# Fitting a nanobody to the tail of a RelE/ParE toxin

A phenylalanine sits next to last in the target's chain, just after a proline, offering a broad aromatic ring for a binder to gather around. The target is a RelE/ParE family toxin from a type II toxin-antitoxin system of Actinomycetes, and the binder is a 123-residue nanobody (VHH). Nothing here is measured: every structure and every effect on binding is a prediction.

Target sequence: MADVRFDSEPYVVYTELEKRVSSDLLAGIDDALDLLEEDPGDARVRRRSFRDGLWGIPVRDRIDDWLIVWEFHDTMPDAVVIRYLGTDPFA

Starting nanobody: QVQLVESGGGLVQAGGSLRLSCAASGRTSSIKVAGWFRQAPGKERESVAAILFLLGLTHYADSVKGRFTISRDNSKNTVYLQMNSLKPEDTAVYYCAAAEEVRGNREESYDYWGQGTQVTVSS

Predicted structure:
């Protein structure tokens, strides 16, 4: 199991989503984060590849699809870092 | 509030290279994403490449992967498209586009557009 960490801006985005009424978007994000915690090697958390080991997880939404971007922590071997959480700039 | 001006287009032989530039002016500090689109005669405008300024994330159309590179010079408010191994089917008017909010990578996702620059690839 991995330790899932957030950069400051993705963390703010995530906590703002939690304050709103429950949504399919938040549920999809939570499912993706659970998979990432369980196994960062799972193909479902590596659906897009950016340079230098930076991975993307698309999350469907009714209005605009979302994207989670993560990578392994540079010094902590069991940690991953969420670098971006927001609408998908490429969909 | 933001003006985009493309340059670097022209006539080139198949297999050649061109570098397109998109210079932005005005209130550019709020731009979060930029992209290149192209439109060939009789065809719909299509996305070629996009860059999210945060993290420098990039995406390419399948037809140009490995041949084209989008990049940004933050200090010059300029986005580039390096086009290598050009083919006659790359012949089109190329447009630069930019947006202040991330809303996907469709024509309607972008707030600002350049006038376009012609790229012609002879066989």
């Amino acid at each position: 199991m991995a330790d899932v960490r957030f950069d400051s801006e993705p963390y703010v985005v995530y906590t703002e989503l939690e304050k709103r009424v429950s949504s399919d978007l938040l549920a999809g994000i939570d499912d993706a984060l659970d998979l990432l915690e369980e196994d960062p090697g799972d193909a479902r958390v590596r659906r897009r590849s950016f340079r230098d080991g930076l991975w993307g997880i698309p999350v469907r939404d009714r209005i605009d699809d979302w994207l989670i971007v993560w990578e392994f922590h540079d010094t902590m071997p069991d940690a991953v870092v969420i670098r971006y959480l927001g609408t998908d700039p490429f969909a | 509030q933001v003006q985009l001006v493309e340059s670097g287009g022209g006539l080139v032989q198949a297999g050649g290279s061109l570098r397109l530039s998109c210079a932005a002016s005005g209130r550019t500090s709020s731009i979060k994403v930029a992209g290149w689109f192209r439109q060939a005669p009789g065809k719909e405008r299509e996305s070629v490449a996009a860059i999210l300024f945060l993290l420098g994330l990039t995406h390419y159309a399948d037809s140009v992967k490995g041949r084209f590179t989008i990049s940004r010079d933050n200090s010059k408010n300029t986005v580039y498209l390096q086009m290598n191994s050009l083919k006659p089917e790359d012949t089109a008017v190329y447009y630069c586009a930019a947006a202040e909010e991330v809303r996907g990578n469709r024509e309607e996702s972008y707030d600002y557009w350049g006038q376009g620059t012609q790229v012609t690839v002879s066989s």

Residues are numbered sequentially along each chain, without an antibody numbering scheme. The nanobody's CDR2 region meets the target's Phe90 and nearby strands, while CDR3 follows the tail from Thr87 to Ala91. Each mutant is built on and compared with the reference, meaning the best design so far.

## 1. L55F/R106D

In the starting binder, Leu55 of CDR2 rests against the target's Arg83, and Arg106 of CDR3 forms a salt bridge with the target's Asp64. With L55F/R106D, predicted affinity worsens sharply. No reliable binding arrangement emerges. Placing a negative charge near Asp64 is a plausible cause, though the larger ring at 55 may contribute.

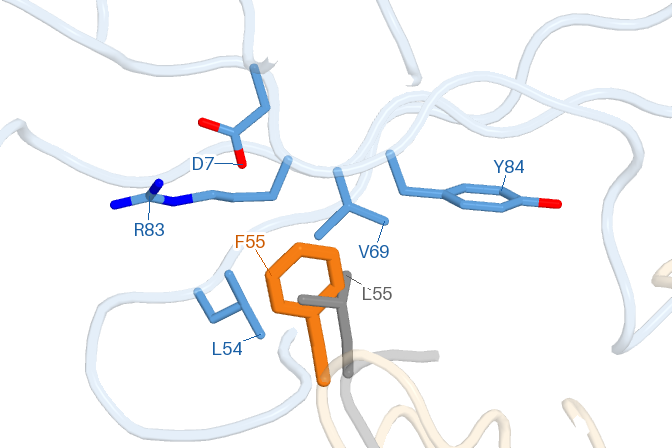
L55F near target Val69, Arg83 and Tyr84, with the old side chain gray, the new one orange and target residues blue. Only one of the repeated predictions is pictured each time, with dashes for its possible hydrogen bonds; a bond that most other predictions lack is treated as absent in the text.

## 2. G104I/N105Y

CDR3's Gly104 and Asn105 make main-chain hydrogen bonds with target Asp88 and Ala91, respectively, and Asn105 also lies against Phe90. Given G104I/N105Y, the mutant is expected to fall far short of the reference. Its placement is uncertain, perhaps because bulky side chains keep the two backbones from approaching closely.

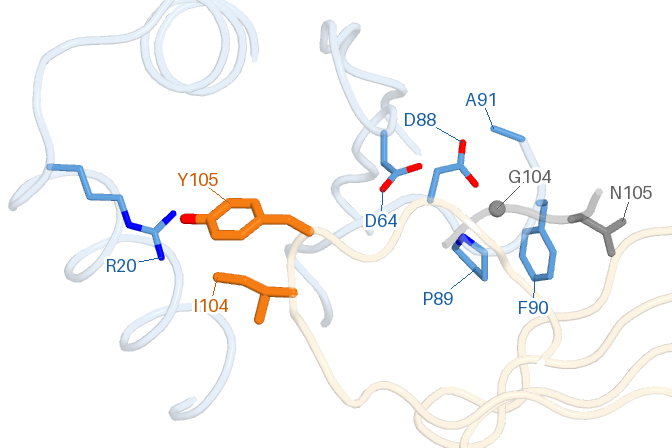
G104I/N105Y overlaid on the reference pose, beside target Asp88, Phe90 and Ala91.

## 3. L57H/N105T

CDR2's Leu57 nestles among target Phe50, Val69 and Phe90, while binder Asn105 holds the end of the tail. In the L57H/N105T mutant, the modelled interaction is greatly weakened. No new contacts can be trusted. Polar histidine probably suits this greasy patch poorly, and threonine's branching may disturb the CDR3 backbone.

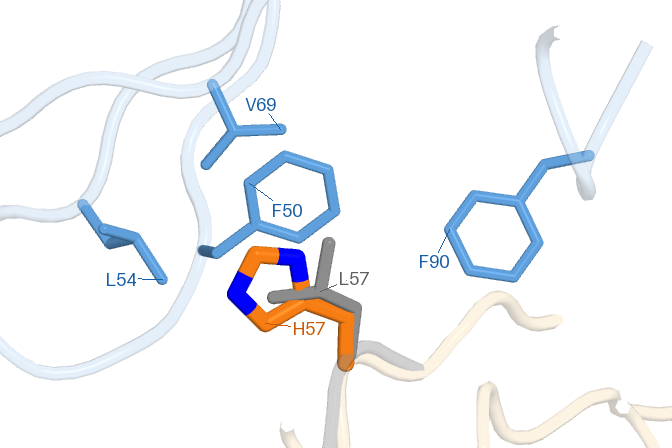
L57H superimposed on the reference pose, among target Phe50, Val69 and Phe90.

## 4. L54G/L57P

L54G/L57P replaces two CDR2 leucines: Leu54, which touches target Tyr84, and Leu57, in the hydrophobic patch. The predicted outcome for binding is a steep decline. Gly54 makes no lasting contact, and Pro57 keeps target Phe50 and Phe90 but loses Val69. Less buried surface and an altered loop shape could both be responsible.

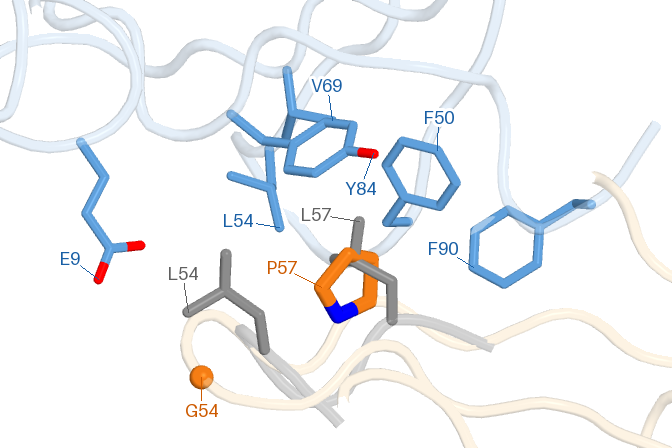
L54G/L57P with target Phe50, Val69, Tyr84 and Phe90.

## 5. N105F/R106L

Binder Asn105 bonds to the backbone of target Ala91, and its neighbour Arg106 pairs with target Asp64. N105F/R106L makes both hydrophobic, and computed affinity drops a long way. The mutant has no dependable position on the target. Leucine cannot form the salt bridge, and extra greasy surface apparently offers no compensation here.

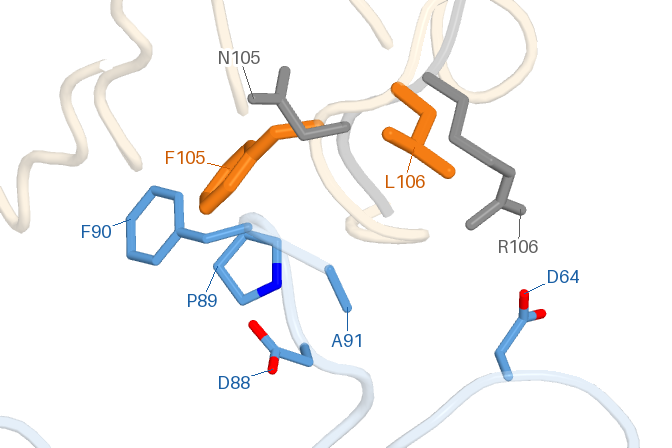
N105F/R106L laid over the reference pose, near target Asp64, Phe90 and Ala91.

## 6. L52M/L54S

CDR2's Leu52 lies against target Tyr84 and Pro89, and binder Leu54 shares that tyrosine. Given L52M/L54S, the mutant is expected to roughly equal the reference, which stays unchanged. Met52 keeps leucine's partners, while Ser54 has no stable contact. Flexible, nonpolar methionine seems an adequate substitute and the contact at 54 looks dispensable, although opposing effects could be cancelling.

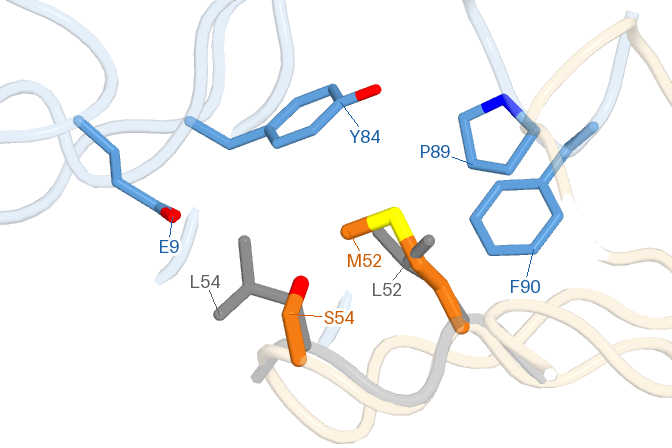
L52M/L54S beside target Tyr84 and Pro89.

## 7. L52R/V102I

Binder Leu52 shares the target's Pro89 with CDR3's Val102, which also touches target Thr87 and makes a backbone hydrogen bond to it. In the L52R/V102I mutant, the predicted interaction is much weaker. The complex is poorly defined. Burying arginine's charge against tyrosine and proline rings is a likely cost, but isoleucine may also crowd the tail.

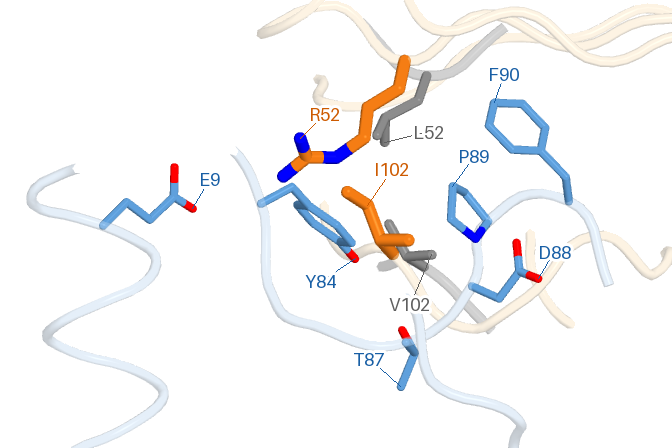
L52R/V102I with target Tyr84, Thr87 and Pro89.

## 8. I51P/G104L

I51P/G104L changes CDR2's Ile51, which only grazes target Phe90, and the glycine bonded to target Asp88. The computed outcome is a large decline in binding, with no trustworthy geometry. Proline removes a backbone hydrogen-bond donor and may distort the base of CDR2, while leucine may fit badly beside the acidic tail.

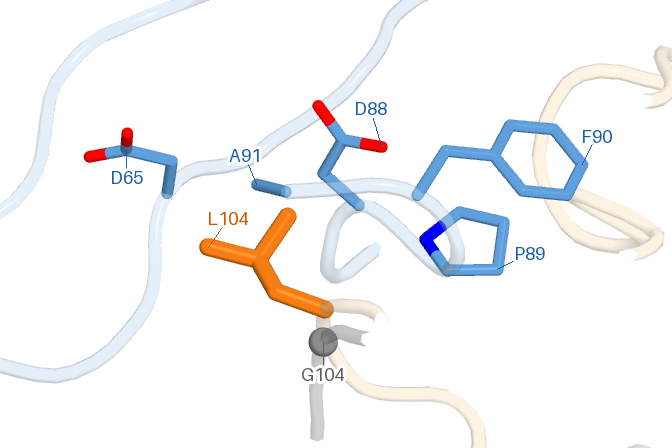
G104L overlaid on the reference pose, near target Asp65, Asp88 and Pro89.

## 9. L55E/V102F

Binder Leu55 leans on target Arg83, and binder Val102 sits against Thr87 and Pro89 of the tail. With L55E/V102F, predicted affinity worsens greatly. Glutamate could in principle pair with Arg83, but no credible arrangement appears to support that. Phenylalanine may be too large for valine's place, and losing leucine's nonpolar contact may add to the cost.

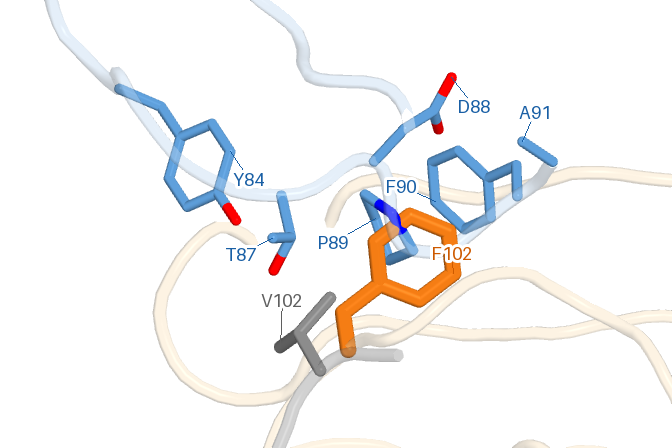
V102F placed on the reference pose, beside target Thr87 and Pro89.

## 10. G104V/N105S

Binder Gly104 and Asn105 tie CDR3 to the main chain of the target's tail. Given G104V/N105S, binding is expected to fall well below that of the reference. The model cannot settle where the nanobody sits. Serine is small, so bulk at 105 cannot be the explanation. Valine may resist a backbone shape that glycine adopts easily, or asparagine itself may matter at 105.

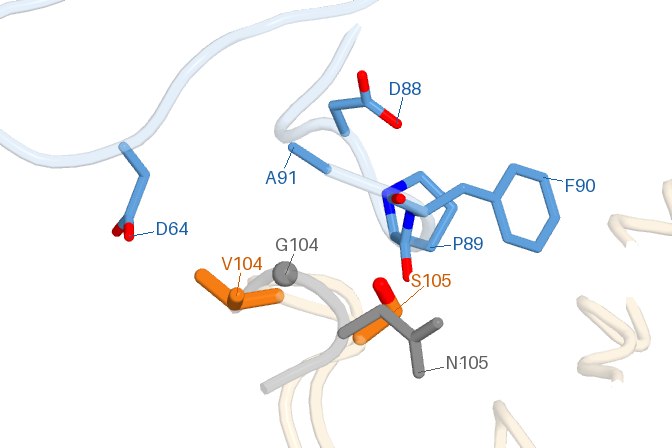
G104V/N105S alongside target Asp88, Phe90 and Ala91.

## 11. L54P/R106K

Binder Leu54 contacts target Tyr84, and binder Arg106 reaches target Asp64. In the L54P/R106K mutant, the modelled interaction is weakened. Pro54 has no steady partner, and Lys106 loses the salt bridge, merely brushing target Ala91. Positive charge alone seems insufficient without arginine's reach and forked tip, though proline may share the blame.

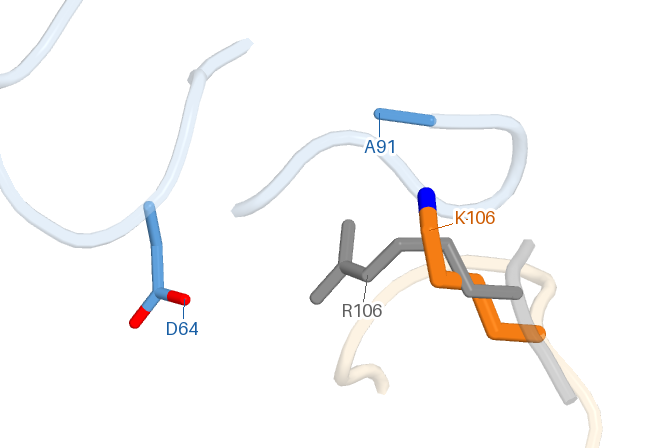
R106K with target Asp64 and Ala91.

## 12. L54Y/L57V

L54Y/L57V enlarges the binder's leucine on target Tyr84 and shortens the one among target Phe50, Val69 and Phe90. The predicted outcome for binding is a decline. Tyr54 trades Tyr84 for a hydrogen bond to target Asp7. Val57 keeps both phenylalanines, and binder Leu55 picks up Val69. Valine may fill the patch less well, with the new polar bond failing to make up the difference.

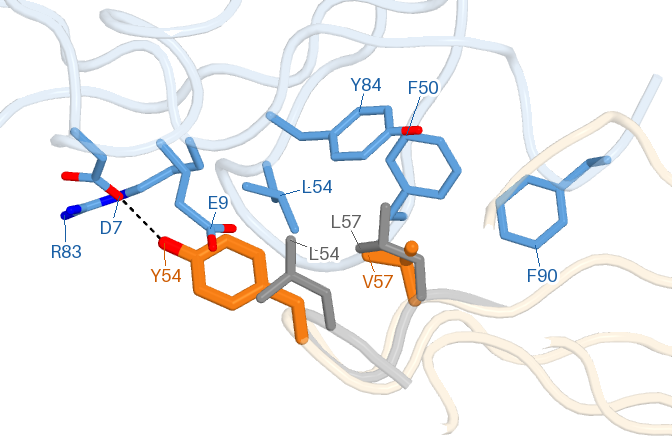
L54Y/L57V near target Asp7, Phe50, Tyr84 and Phe90.

## 13. L55Y/T58A

In CDR2, Leu55 rests on target Arg83, while Thr58 only skims target Phe50 and Phe90. With L55Y/T58A, computed affinity falls sharply. Yet Tyr55 keeps Arg83 and adds a hydrogen bond to target Asp7, and Ala58 remains as peripheral as threonine. The contacts do not explain this loss.

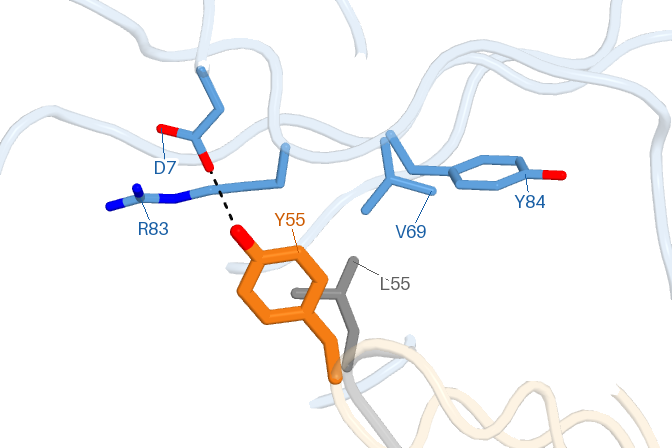
L55Y with target Asp7, Val69, Arg83 and Tyr84.

## 14. L52M/G104N

Binder Leu52 touches target Tyr84 and Pro89, and binder Gly104 bonds to the backbone of target Asp88. Given L52M/G104N, the mutant is expected to surpass the reference in binding, and it becomes the new reference.

Met52 keeps the same partners, while Asn104 exchanges the Asp88 bond for a hydrogen bond to target Asp64. Binder Arg103 now lies against Asp64 too, forming a salt bridge. Target Val69 passes from binder Leu57 to Leu55, and binder Val102 loses its packing against Thr87 but keeps the hydrogen bond.

The richer polar network around Asp64 is the likeliest source of the gain, although neither mutation is tested alone. Asparagine also tolerates glycine-like backbone shapes better than isoleucine, leucine or valine do.

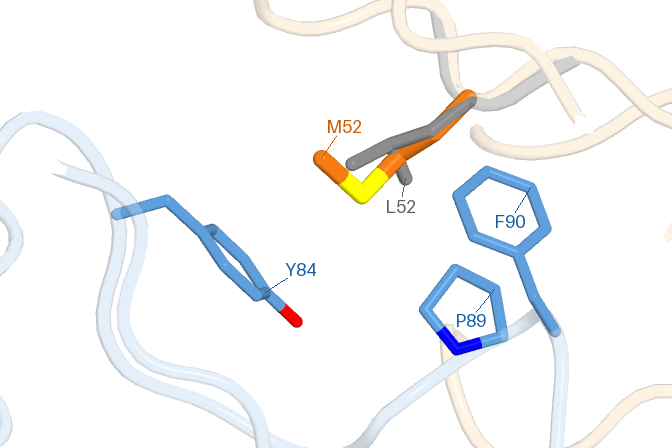
L52M against target Tyr84, Pro89 and Phe90.

## 15. L54F/H59D

In the new reference, CDR2's Leu54 meets target Tyr84 and its His59 meets target Phe90. In the L54F/H59D mutant, the predicted interaction is strengthened, so both mutations join L52M/G104N in the reference.

Phe54 stays on Tyr84, and Asp59 keeps Phe90 while gaining a salt bridge with target Arg48. A charge pair at the rim of the hydrophobic patch plausibly helps. So might phenylalanine's broad ring, which lacks the hydroxyl that may have drawn Tyr54 toward target Asp7. Their contributions cannot be separated.

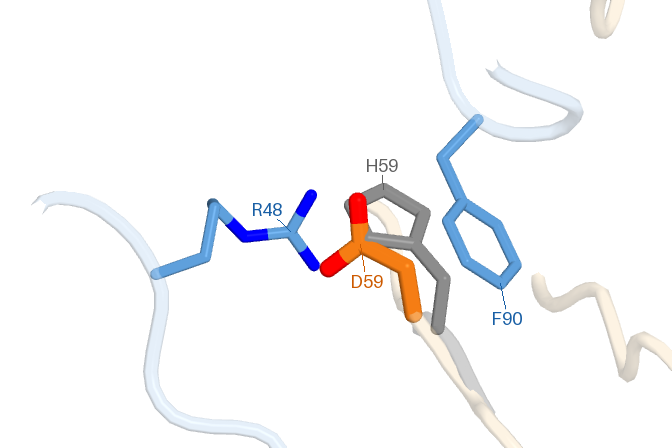
H59D with target Arg48 and Phe90.

## 16. A50F/L57N

A50F/L57N alters two CDR2 residues that touch target Phe90: little Ala50, and Leu57, which also contacts target Phe50. The computed outcome is a severe decline in binding, and the bound geometry is unresolved. A ring at binder position 50 may take the space Phe90 needs, while asparagine offers the aromatic patch a polar surface.

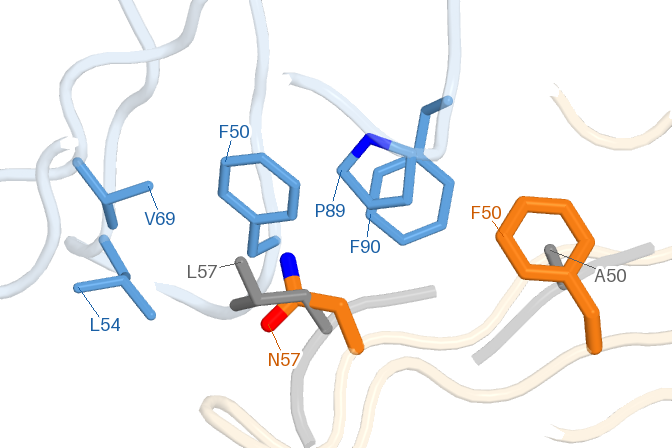
A50F/L57N among target Phe50, Val69, Pro89 and Phe90.

## 17. L57S/V102N

Binder Leu57 covers target Phe50 and Phe90, while binder Val102 touches Pro89 and bonds to Thr87 in the tail. With L57S/V102N, predicted affinity is far lower. No convincing complex emerges. Both mutations put polar groups against nonpolar rings, which probably forfeits the benefit of burying those surfaces.

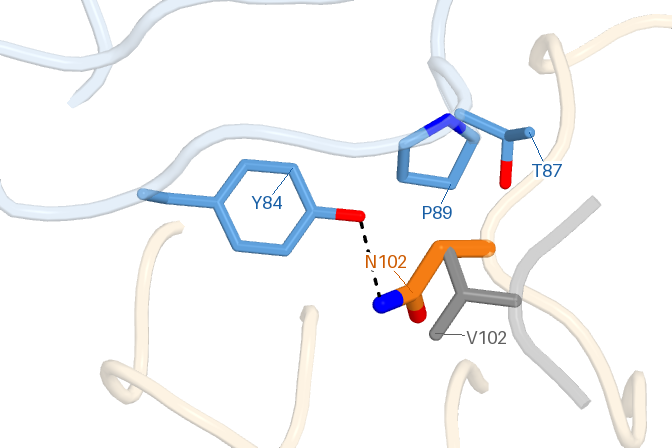
V102N near target Tyr84, Thr87 and Pro89.

## 18. N104Y/N105Y

Binder Asn104 bonds to target Asp64, and Asn105 now pairs with the backbone of target Pro89 and Ala91 while touching Phe90. Given N104Y/N105Y, the mutant is expected to bind far less well than the reference. Its contacts cannot be assigned reliably. Tyrosine can hydrogen-bond, but two large rings probably cannot reproduce the close fit of the asparagines.

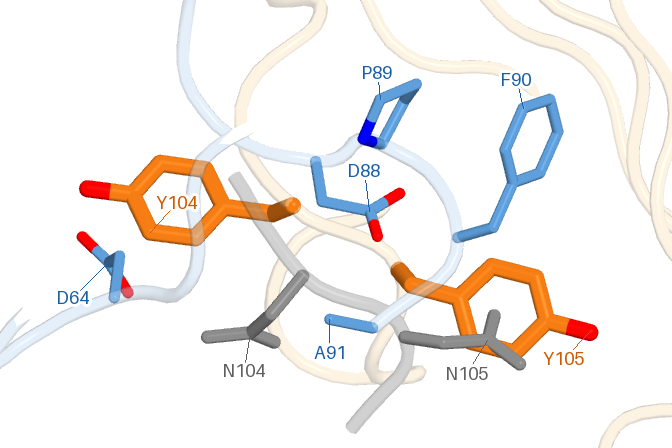
N104Y/N105Y superimposed on the reference pose, beside target Asp64, Pro89, Phe90 and Ala91.

## 19. A50R/L55I

Binder Ala50 sits against target Phe90. Binder Leu55 rests on target Arg83 and, in this reference, makes a backbone hydrogen bond to target Arg51. In the A50R/L55I mutant, the modelled interaction is greatly weakened, with no clear docking position. A long, charged arginine likely crowds Phe90, although isoleucine's different branching may also matter.

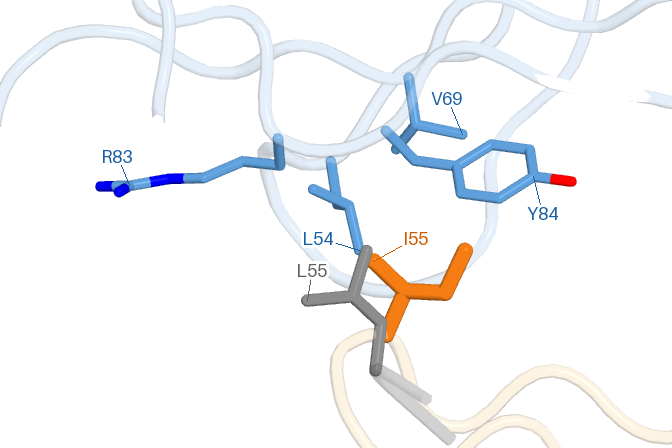
L55I with target Val69, Arg83 and Tyr84.

## What this target wants from a binder

The best design overall is mutant 15, carrying L52M/L54F/H59D/G104N. It is predicted to bind far better than the starting nanobody, with a well-defined interface.

Final sequence: QVQLVESGGGLVQAGGSLRLSCAASGRTSSIKVAGWFRQAPGKERESVAAIMFFLGLTDYADSVKGRFTISRDNSKNTVYLQMNSLKPEDTAVYYCAAAEEVRNNREESYDYWGQGTQVTVSS

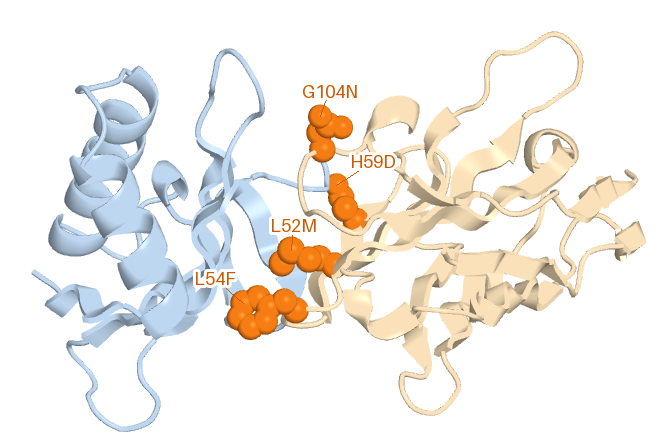
The whole final complex, with the target pale blue, the binder pale orange and the L52M/L54F/H59D/G104N side chains as orange spheres.

The predictions favor a nonpolar cradle for the target's rings. Small Ala50 and Leu57 of the binder meet Phe90, with Leu57 also covering target Phe50. Binder Met52, Val102 and CDR1's Val33 surround Pro89. Met52 and Phe54 lie on target Tyr84, and Leu55 on target Arg83. Leucine or methionine serves at 52, and position 54 appears comparatively forgiving.

Around that core, they favor well-matched polar groups: binder Asp59 facing target Arg48, binder Asn104 and Arg106 facing target Asp64, and binder Asn105 following the tail's backbone.

Because every mutant changes two residues, the warnings for individual positions remain inferences. The predictions argue against bulk at binder position 50, charge at 52, shorter or polar residues at 57, and hydrophobic or aromatic side chains at 104. They also favor keeping Leu55, Val102, Asn105 and Arg106, since every mutant that replaces one of them is predicted to bind worse, even when the substitution looks conservative.